Student: What is the target, and where is its binding site?

Tutor: It is a bacterial RiboL-PSP-HEPN domain-containing protein, possibly just one domain of it. The site is mostly helical, with a few loop residues, and mixes nonpolar and charged side chains. Nothing here is measured in a lab: both structures and outcomes are computed predictions.

Student: The target sequence is: MQVAVDLRAHLDKITDVETRHFVEEAIKCHEAELYRSAIVMAWLGAMDVLHKYVHSHHLSAFNTEAKRVDGRWKTAKTSDDFGRMGEADFLNRIAAISVIGKNAKEELQKALGLRNGCGHPNSLKVSANKSAAHIETLLQNFFERFA

The starting minibinder, 64 residues long, is: MSRIERAIFEFIDILLSGLYRHRRRPSRRDRRLYRRVRRSGLFPRSLRLMRRFGIDLDVSAFER

Co-folded model of the target and the binder:
Amino acid sequence: MQVAVDLRAHLDKITDVETRHFVEEAIKCHEAELYRSAIVMAWLGAMDVLHKYVHSHHLSAFNTEAKRVDGRWKTAKTSDDFGRMGEADFLNRIAAISVIGKNAKEELQKALGLRNGCGHPNSLKVSANKSAAHIETLLQNFFERFA
Amino acid sequence: MSRIERAIFEFIDILLSGLYRHRRRPSRRDRRLYRRVRRSGLFPRSLRLMRRFGIDLDVSAFER
């Protein structure tokens, strides 16, 4: 038997107003049975949080690592500049400089895979359970830690 | 969820589900939904966030 997840109980743990807003929007989508939108919005919020955290706390180390891997990397100055890097590559770069550990990287890679399935009208089934698990994982492991 | 918030996320869901169908004209219902969402002024923020992360949702088919 699947126990229902109370996603809204986690909102109070997020102190950043902008981040809490994005997470609440994802939860609202889930409750409205708009599961593709919920998955995409939750994941975008998580990436926005990680971009801001890296900018605020690890900018120099990130630029050094990014340029080490690809000498054509233009030094990032704002969190928006991280958008020039592909999402999978970004996760590899921040894992390499120990912003996230191996388990956190694997969870984000799974979340990215689920998000990519939502962007293709294919055979991927997006269920209430997949949407809820995705949001819960991001809340417990990323929003509560990095926001 | 407010009626306008639901409309916005409904439209995003339509865009996400229909990426392979860009050669087909959107339905009259979907175009009406787009116009309501656009008039709200709340949709551009979501589009900017998506674009920042490489998700470029093309709304040009709905603007005619």

Taking the best design so far as the parent sequence, is the binder mutant M50G a predicted improvement?

Tutor: M50 is in helix 3, with unknown contacts because the starting design cannot be placed reliably on the target. The mutant is predicted to be on par, so the parent sequence stays. G50 just grazes target L44, apparently to little effect.

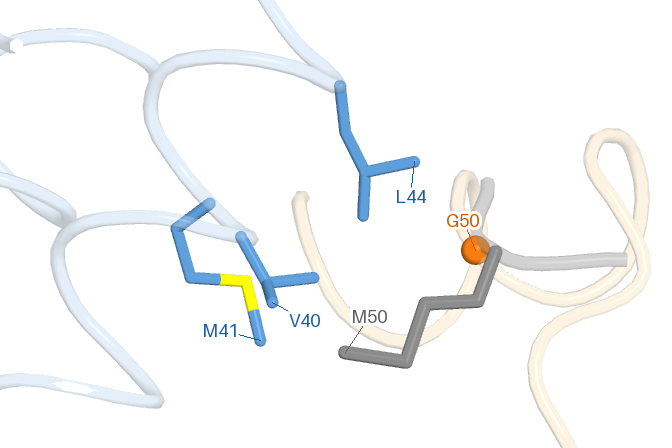
M50G is shown near target V40, M41 and L44, with the old side chain gray, the new one orange and target residues blue. These views use one predicted model apiece and draw its polar contacts as dashes; the discussion ignores those that don't recur across predictions.

Student: Is the binder expected to bind better with M50L?

Tutor: No, about the same. Leucine keeps the position nonpolar, and the binder's placement stays uncertain.

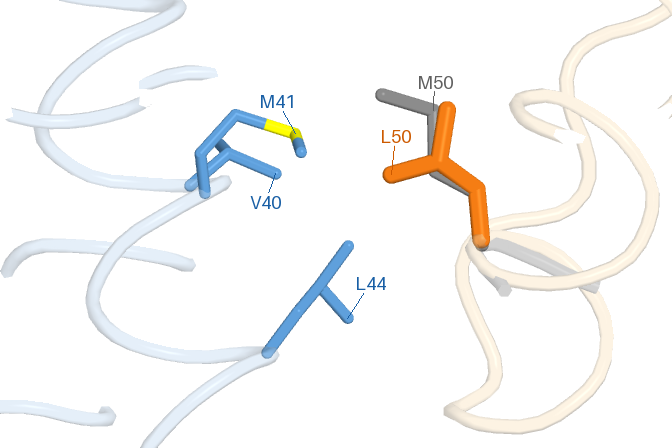
M50L is shown with target V40, M41 and L44.

Student: Would you estimate that I12V improves, impairs or maintains binding?

Tutor: I12 is in helix 1, with no known partner. The substitution likely maintains predicted binding. The smaller valine only brushes target S37.

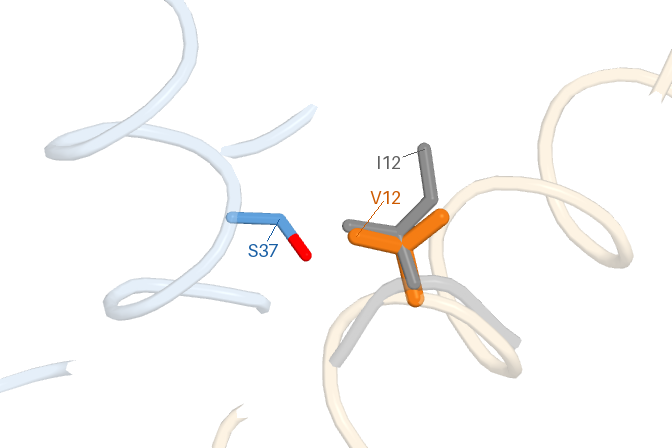
I12V is shown with target S37.

Student: Would R52F, in helix 3, be expected to mature affinity?

Tutor: R52 has no defined contacts to compare. Predicted affinity stays flat, and trading its charge for an aromatic ring leaves the pose unresolved.

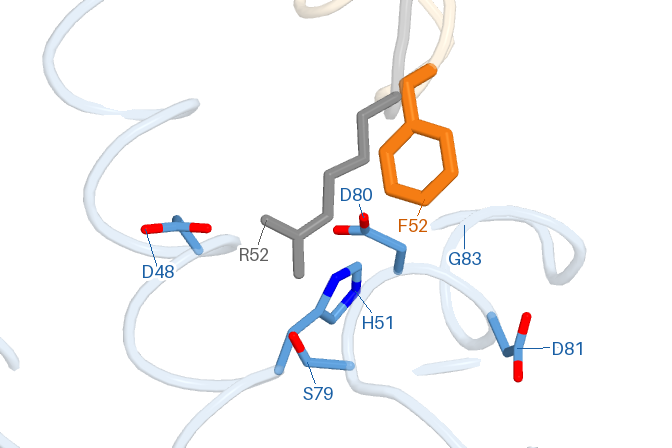
R52F is shown with target D48, H51 and D80.

Student: Is the mutant with L16M and F53Y modelled as a stronger or weaker binder?

Tutor: L16 is in helix 1 and F53 in helix 3, neither reliably placed. The prediction is weaker. No trustworthy pose emerges, and I cannot separate the two effects.

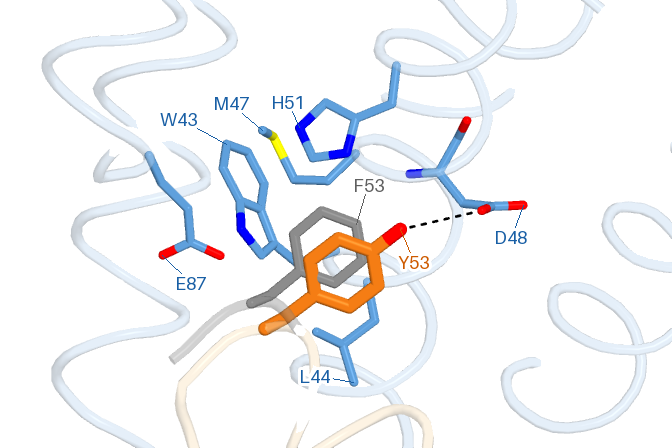
F53Y is shown with target L44, M47, D48 and H51.

Student: Do R6I and D13A together strengthen the predicted hold on the target?

Tutor: Both remove charges from helix 1, whose partners are undetermined. Predicted binding gets weaker, with no dependable contacts to say why.

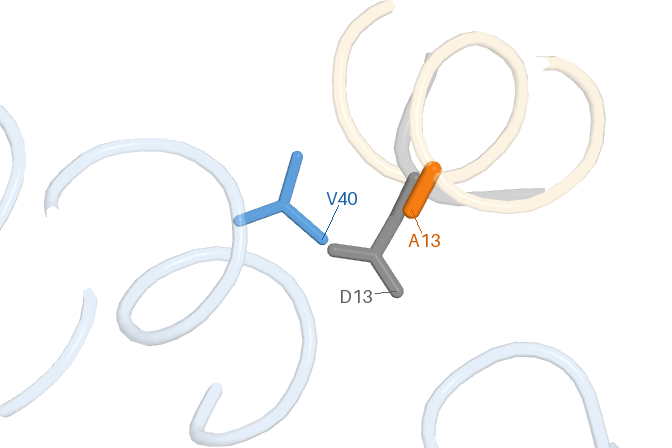
D13A is shown near target V40, with the old binder laid onto the new pose.

Student: Is E10N, also in helix 1, a predicted improvement over the parent sequence?

Tutor: No, it is a step backward. An acid becomes a shorter, neutral amide, but with neither version settled on the target, the cause is unclear.

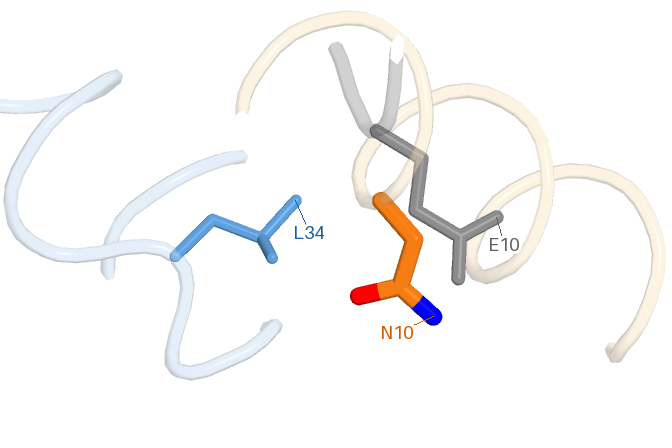
E10N is shown with target L34.

Student: Is binding computed to be better with the loop substitution Y20R?

Tutor: No, about the same. Neither the tyrosine nor the arginine can be assigned a partner.

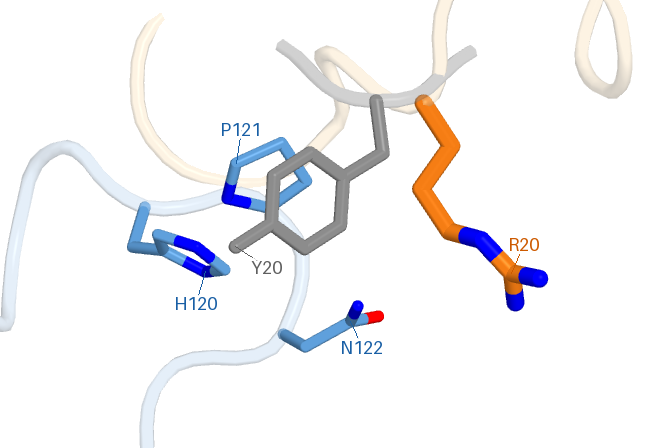
Y20R is shown with target H120, P121 and N122.

Student: Should I expect I12H with I55K to improve, impair or maintain binding?

Tutor: These isoleucines lie in helix 1 and a loop, their contacts unknown. The pair likely impairs predicted binding. Losing nonpolar surface may matter, but there is no reliable pose to check. The starting design remains the parent sequence.

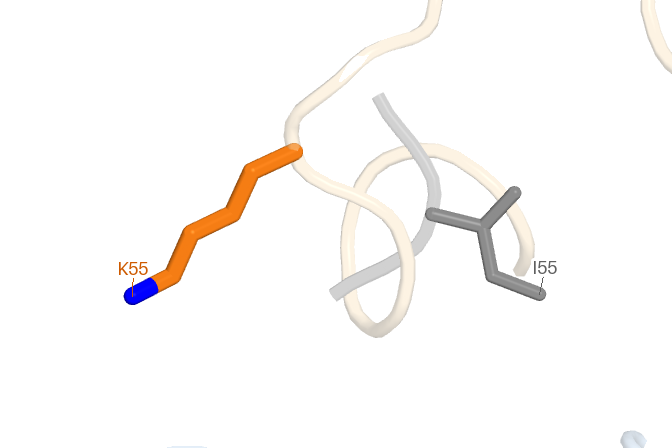
I55K is shown with the old binder laid onto the new pose and no target residue close enough to draw.

Student: Would D13E count as affinity-maturing in the predictions?

Tutor: D13, in helix 1, has no established contacts. Yes, predicted affinity matures, and this mutant becomes the parent sequence. E13 rests against target L34 and R36 and hydrogen-bonds to the backbone of target Y35, R36 and S37. It makes further hydrogen bonds to target S37, including through its own backbone. The extra methylene plausibly lets the carboxylate reach the backbone NH groups at the start of a target helix, a natural home for negative charge.

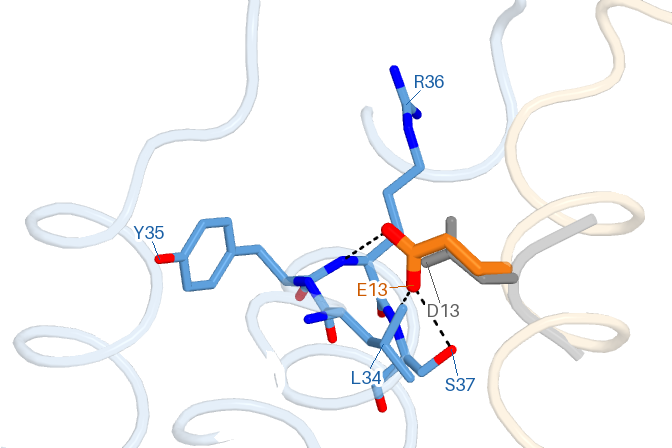
D13E is shown with target L34, Y35, R36 and S37.

Student: Is the F53R mutant predicted to be stronger or weaker than this new parent sequence?

Tutor: F53 lies against target L44, M47, D48 and H51. The mutant comes out weaker. R53 keeps touching target L44 and forms a salt bridge with D48, but leaves M47 and H51. Elsewhere, binder S17 loses target R36, and binder E5 moves away from the like-charged target E25. The lost packing may outweigh the electrostatic gains in this background.

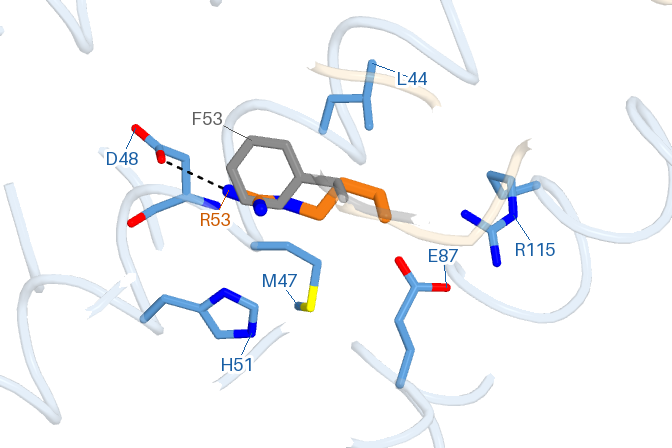
F53R is shown with target L44, M47, D48 and H51.

Student: Does M1H strengthen the modelled hold?

Tutor: M1, in the N-terminal loop, nestles against target K28 and C29. Predicted binding gets far weaker, and the binder no longer has a reliable pose. A flexible, nonpolar chain probably suits that patch better than a polar ring.

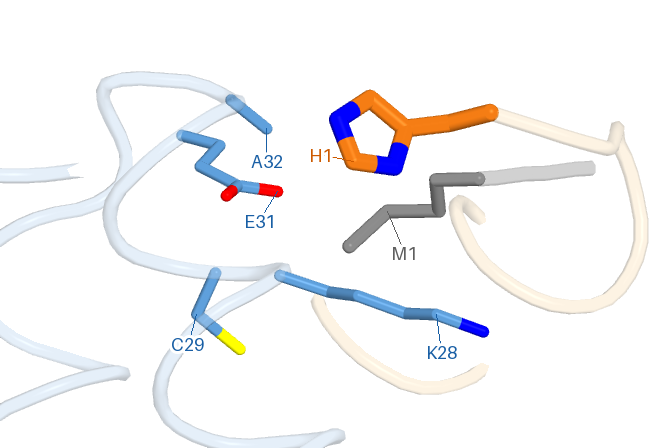
M1H is shown with target K28, C29, E31 and A32.

Student: Is F11A combined with F53R a predicted improvement?

Tutor: F11, in helix 1, has no lasting target contact, while F53 covers the patch around target L44. This is a large step backward in the predictions, and the pose becomes uncertain. Since F53R alone costs less, F11A seems to add harm, perhaps because F11 supports the binder's own fold.

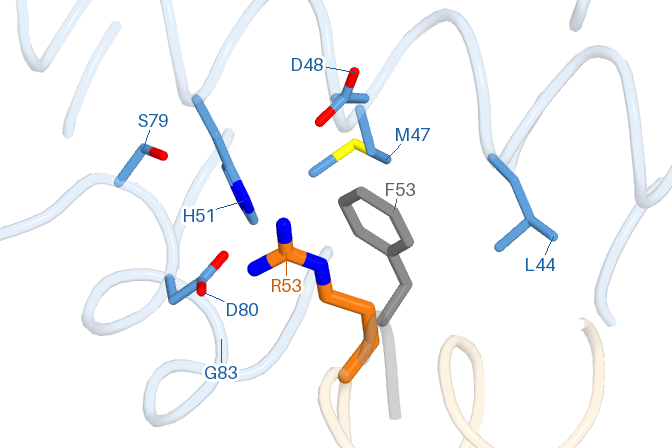
F53R is shown near target L44, D48 and D80, with the mutant laid onto the earlier design's pose.

Student: Is the binder expected to bind better with R52E?

Tutor: R52 forms salt bridges with target D48 and D80. The prediction is worse. E52 makes no steady contact, although binder M50 gains packing against target V40. Reversing the charge beside those acids likely replaces attraction with repulsion.

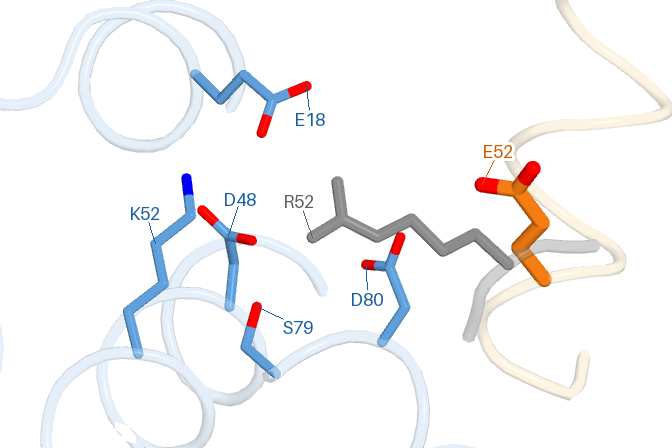
R52E is shown with target D48, K52 and D80.

Student: What is your estimate for S46K with F53R: improved, impaired or maintained binding?

Tutor: S46, in helix 3, has no consistent partner, and F53 still touches target L44, M47, D48 and H51. The pair likely improves predicted binding by a large margin, and both enter the parent sequence. K46 forms a salt bridge with target E25, while R53 leans on target L44 and bridges to D48 and D80. Binder R21 gains a hydrogen bond to the backbone of target G119, and binder S17 loses target R36.

Because F53R alone does worse, S46K appears to make the difference, probably through its new charge pair. Without a mutant carrying only S46K, I cannot say whether R53 helps alongside it.

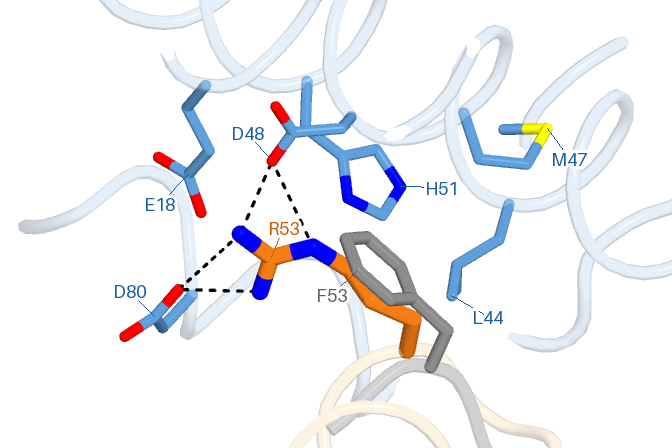
F53R is shown with target L44, D48, H51 and D80.

Student: Would G18L be expected to mature affinity?

Tutor: G18, in a loop, just skims target P121. The substitution erodes predicted affinity. L18 finds no stable partner, and binder R21 loses its bond to target G119, although binder F9, M50 and R53 gain packing against target S37, L44 and H51, respectively. The loop may need glycine's backbone freedom.

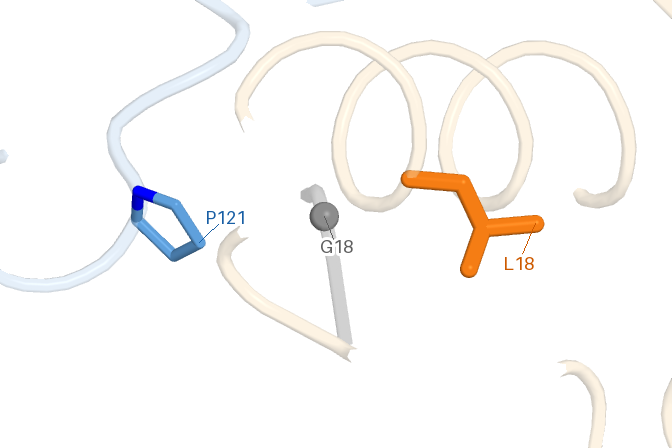
G18L is shown with target P121.

Student: Is the P44Q mutant modelled as stronger or weaker?

Tutor: Binder P44, in helix 3, has no persistent target contact. The mutant is predicted to be stronger and becomes the parent sequence. Q44 has no steady contact either, but binder H22 gains a hydrogen bond to target N122, and binder L49 meets target L44. Meanwhile, binder R21 loses its bond to target G119, and binder R53 its bridges to target D48 and D80. Removing proline may let the helix settle differently, though the contacts give no direct explanation.

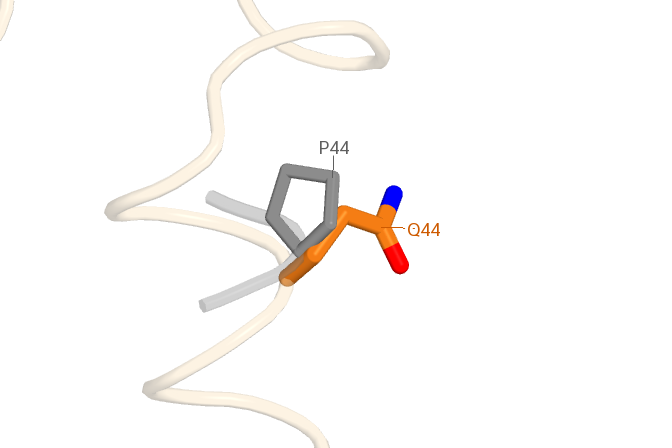
P44Q is shown with no target residue close enough to draw.

Student: Do M1Q and F9Y together strengthen the predicted hold?

Tutor: M1 touches target K28 and C29. F9, in helix 1, sits against target E25, C29 and M41, and its backbone hydrogen-bonds to target S37. Predicted binding gets far weaker. Y9 keeps those contacts and adds a hydrogen bond to target E25, but Q1 has no steady partner, and binder H22 loses its bond to target N122. Losing methionine would fit the M1H result, though neither substitution is isolated here.

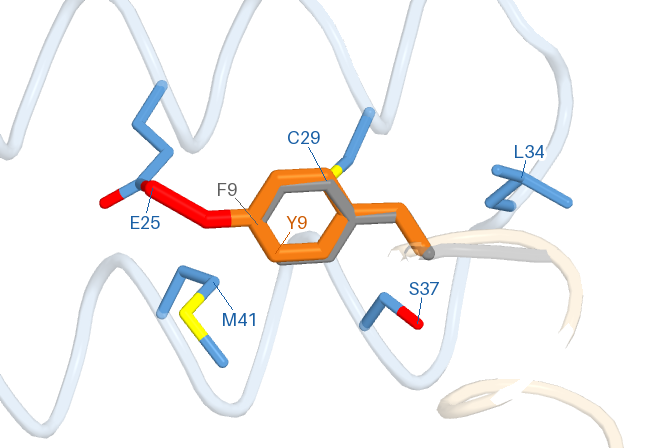
F9Y is shown with target E25, C29, S37 and M41.

Student: Which design is best overall?

Tutor: The one carrying D13E, P44Q, S46K and F53R. It is predicted to bind far better than the start, with a confidently modelled interface: MSRIERAIFEFIEILLSGLYRHRRRPSRRDRRLYRRVRRSGLFQRKLRLMRRRGIDLDVSAFER

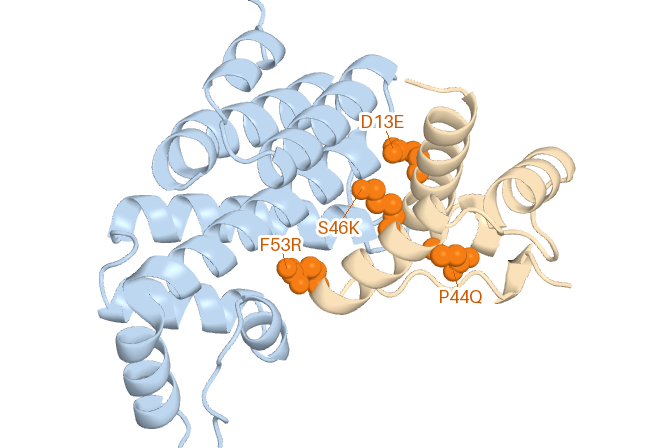
The final complex is shown with the target pale blue, the binder pale orange and side chains that differ from the start as orange spheres.

Student: What does this target want from a binder?

Tutor: The predictions favor glutamate at binder position 13, reaching the backbone of target Y35 to S37, and lysine at 46, pairing with target E25. Arginine at 53 is favored only in company with that lysine. In the best design it touches target L44 and forms a salt bridge with target E87, while its backbone hydrogen-bonds to target R115. Binder H22 adds a hydrogen bond to target N122.

They also favor nonpolar packing: binder M1 and F9 around target C29, binder L16, M50 and I55 around target V40, and binder L49 against target F22 and L44. Away from direct contact, glutamine is preferred to proline at binder position 44.

On the binder, they argue against a polar replacement for M1, an acid at 52 facing the target's aspartates, leucine in place of the loop's G18, and probably trimming F11, even though it makes no steady contact with the target.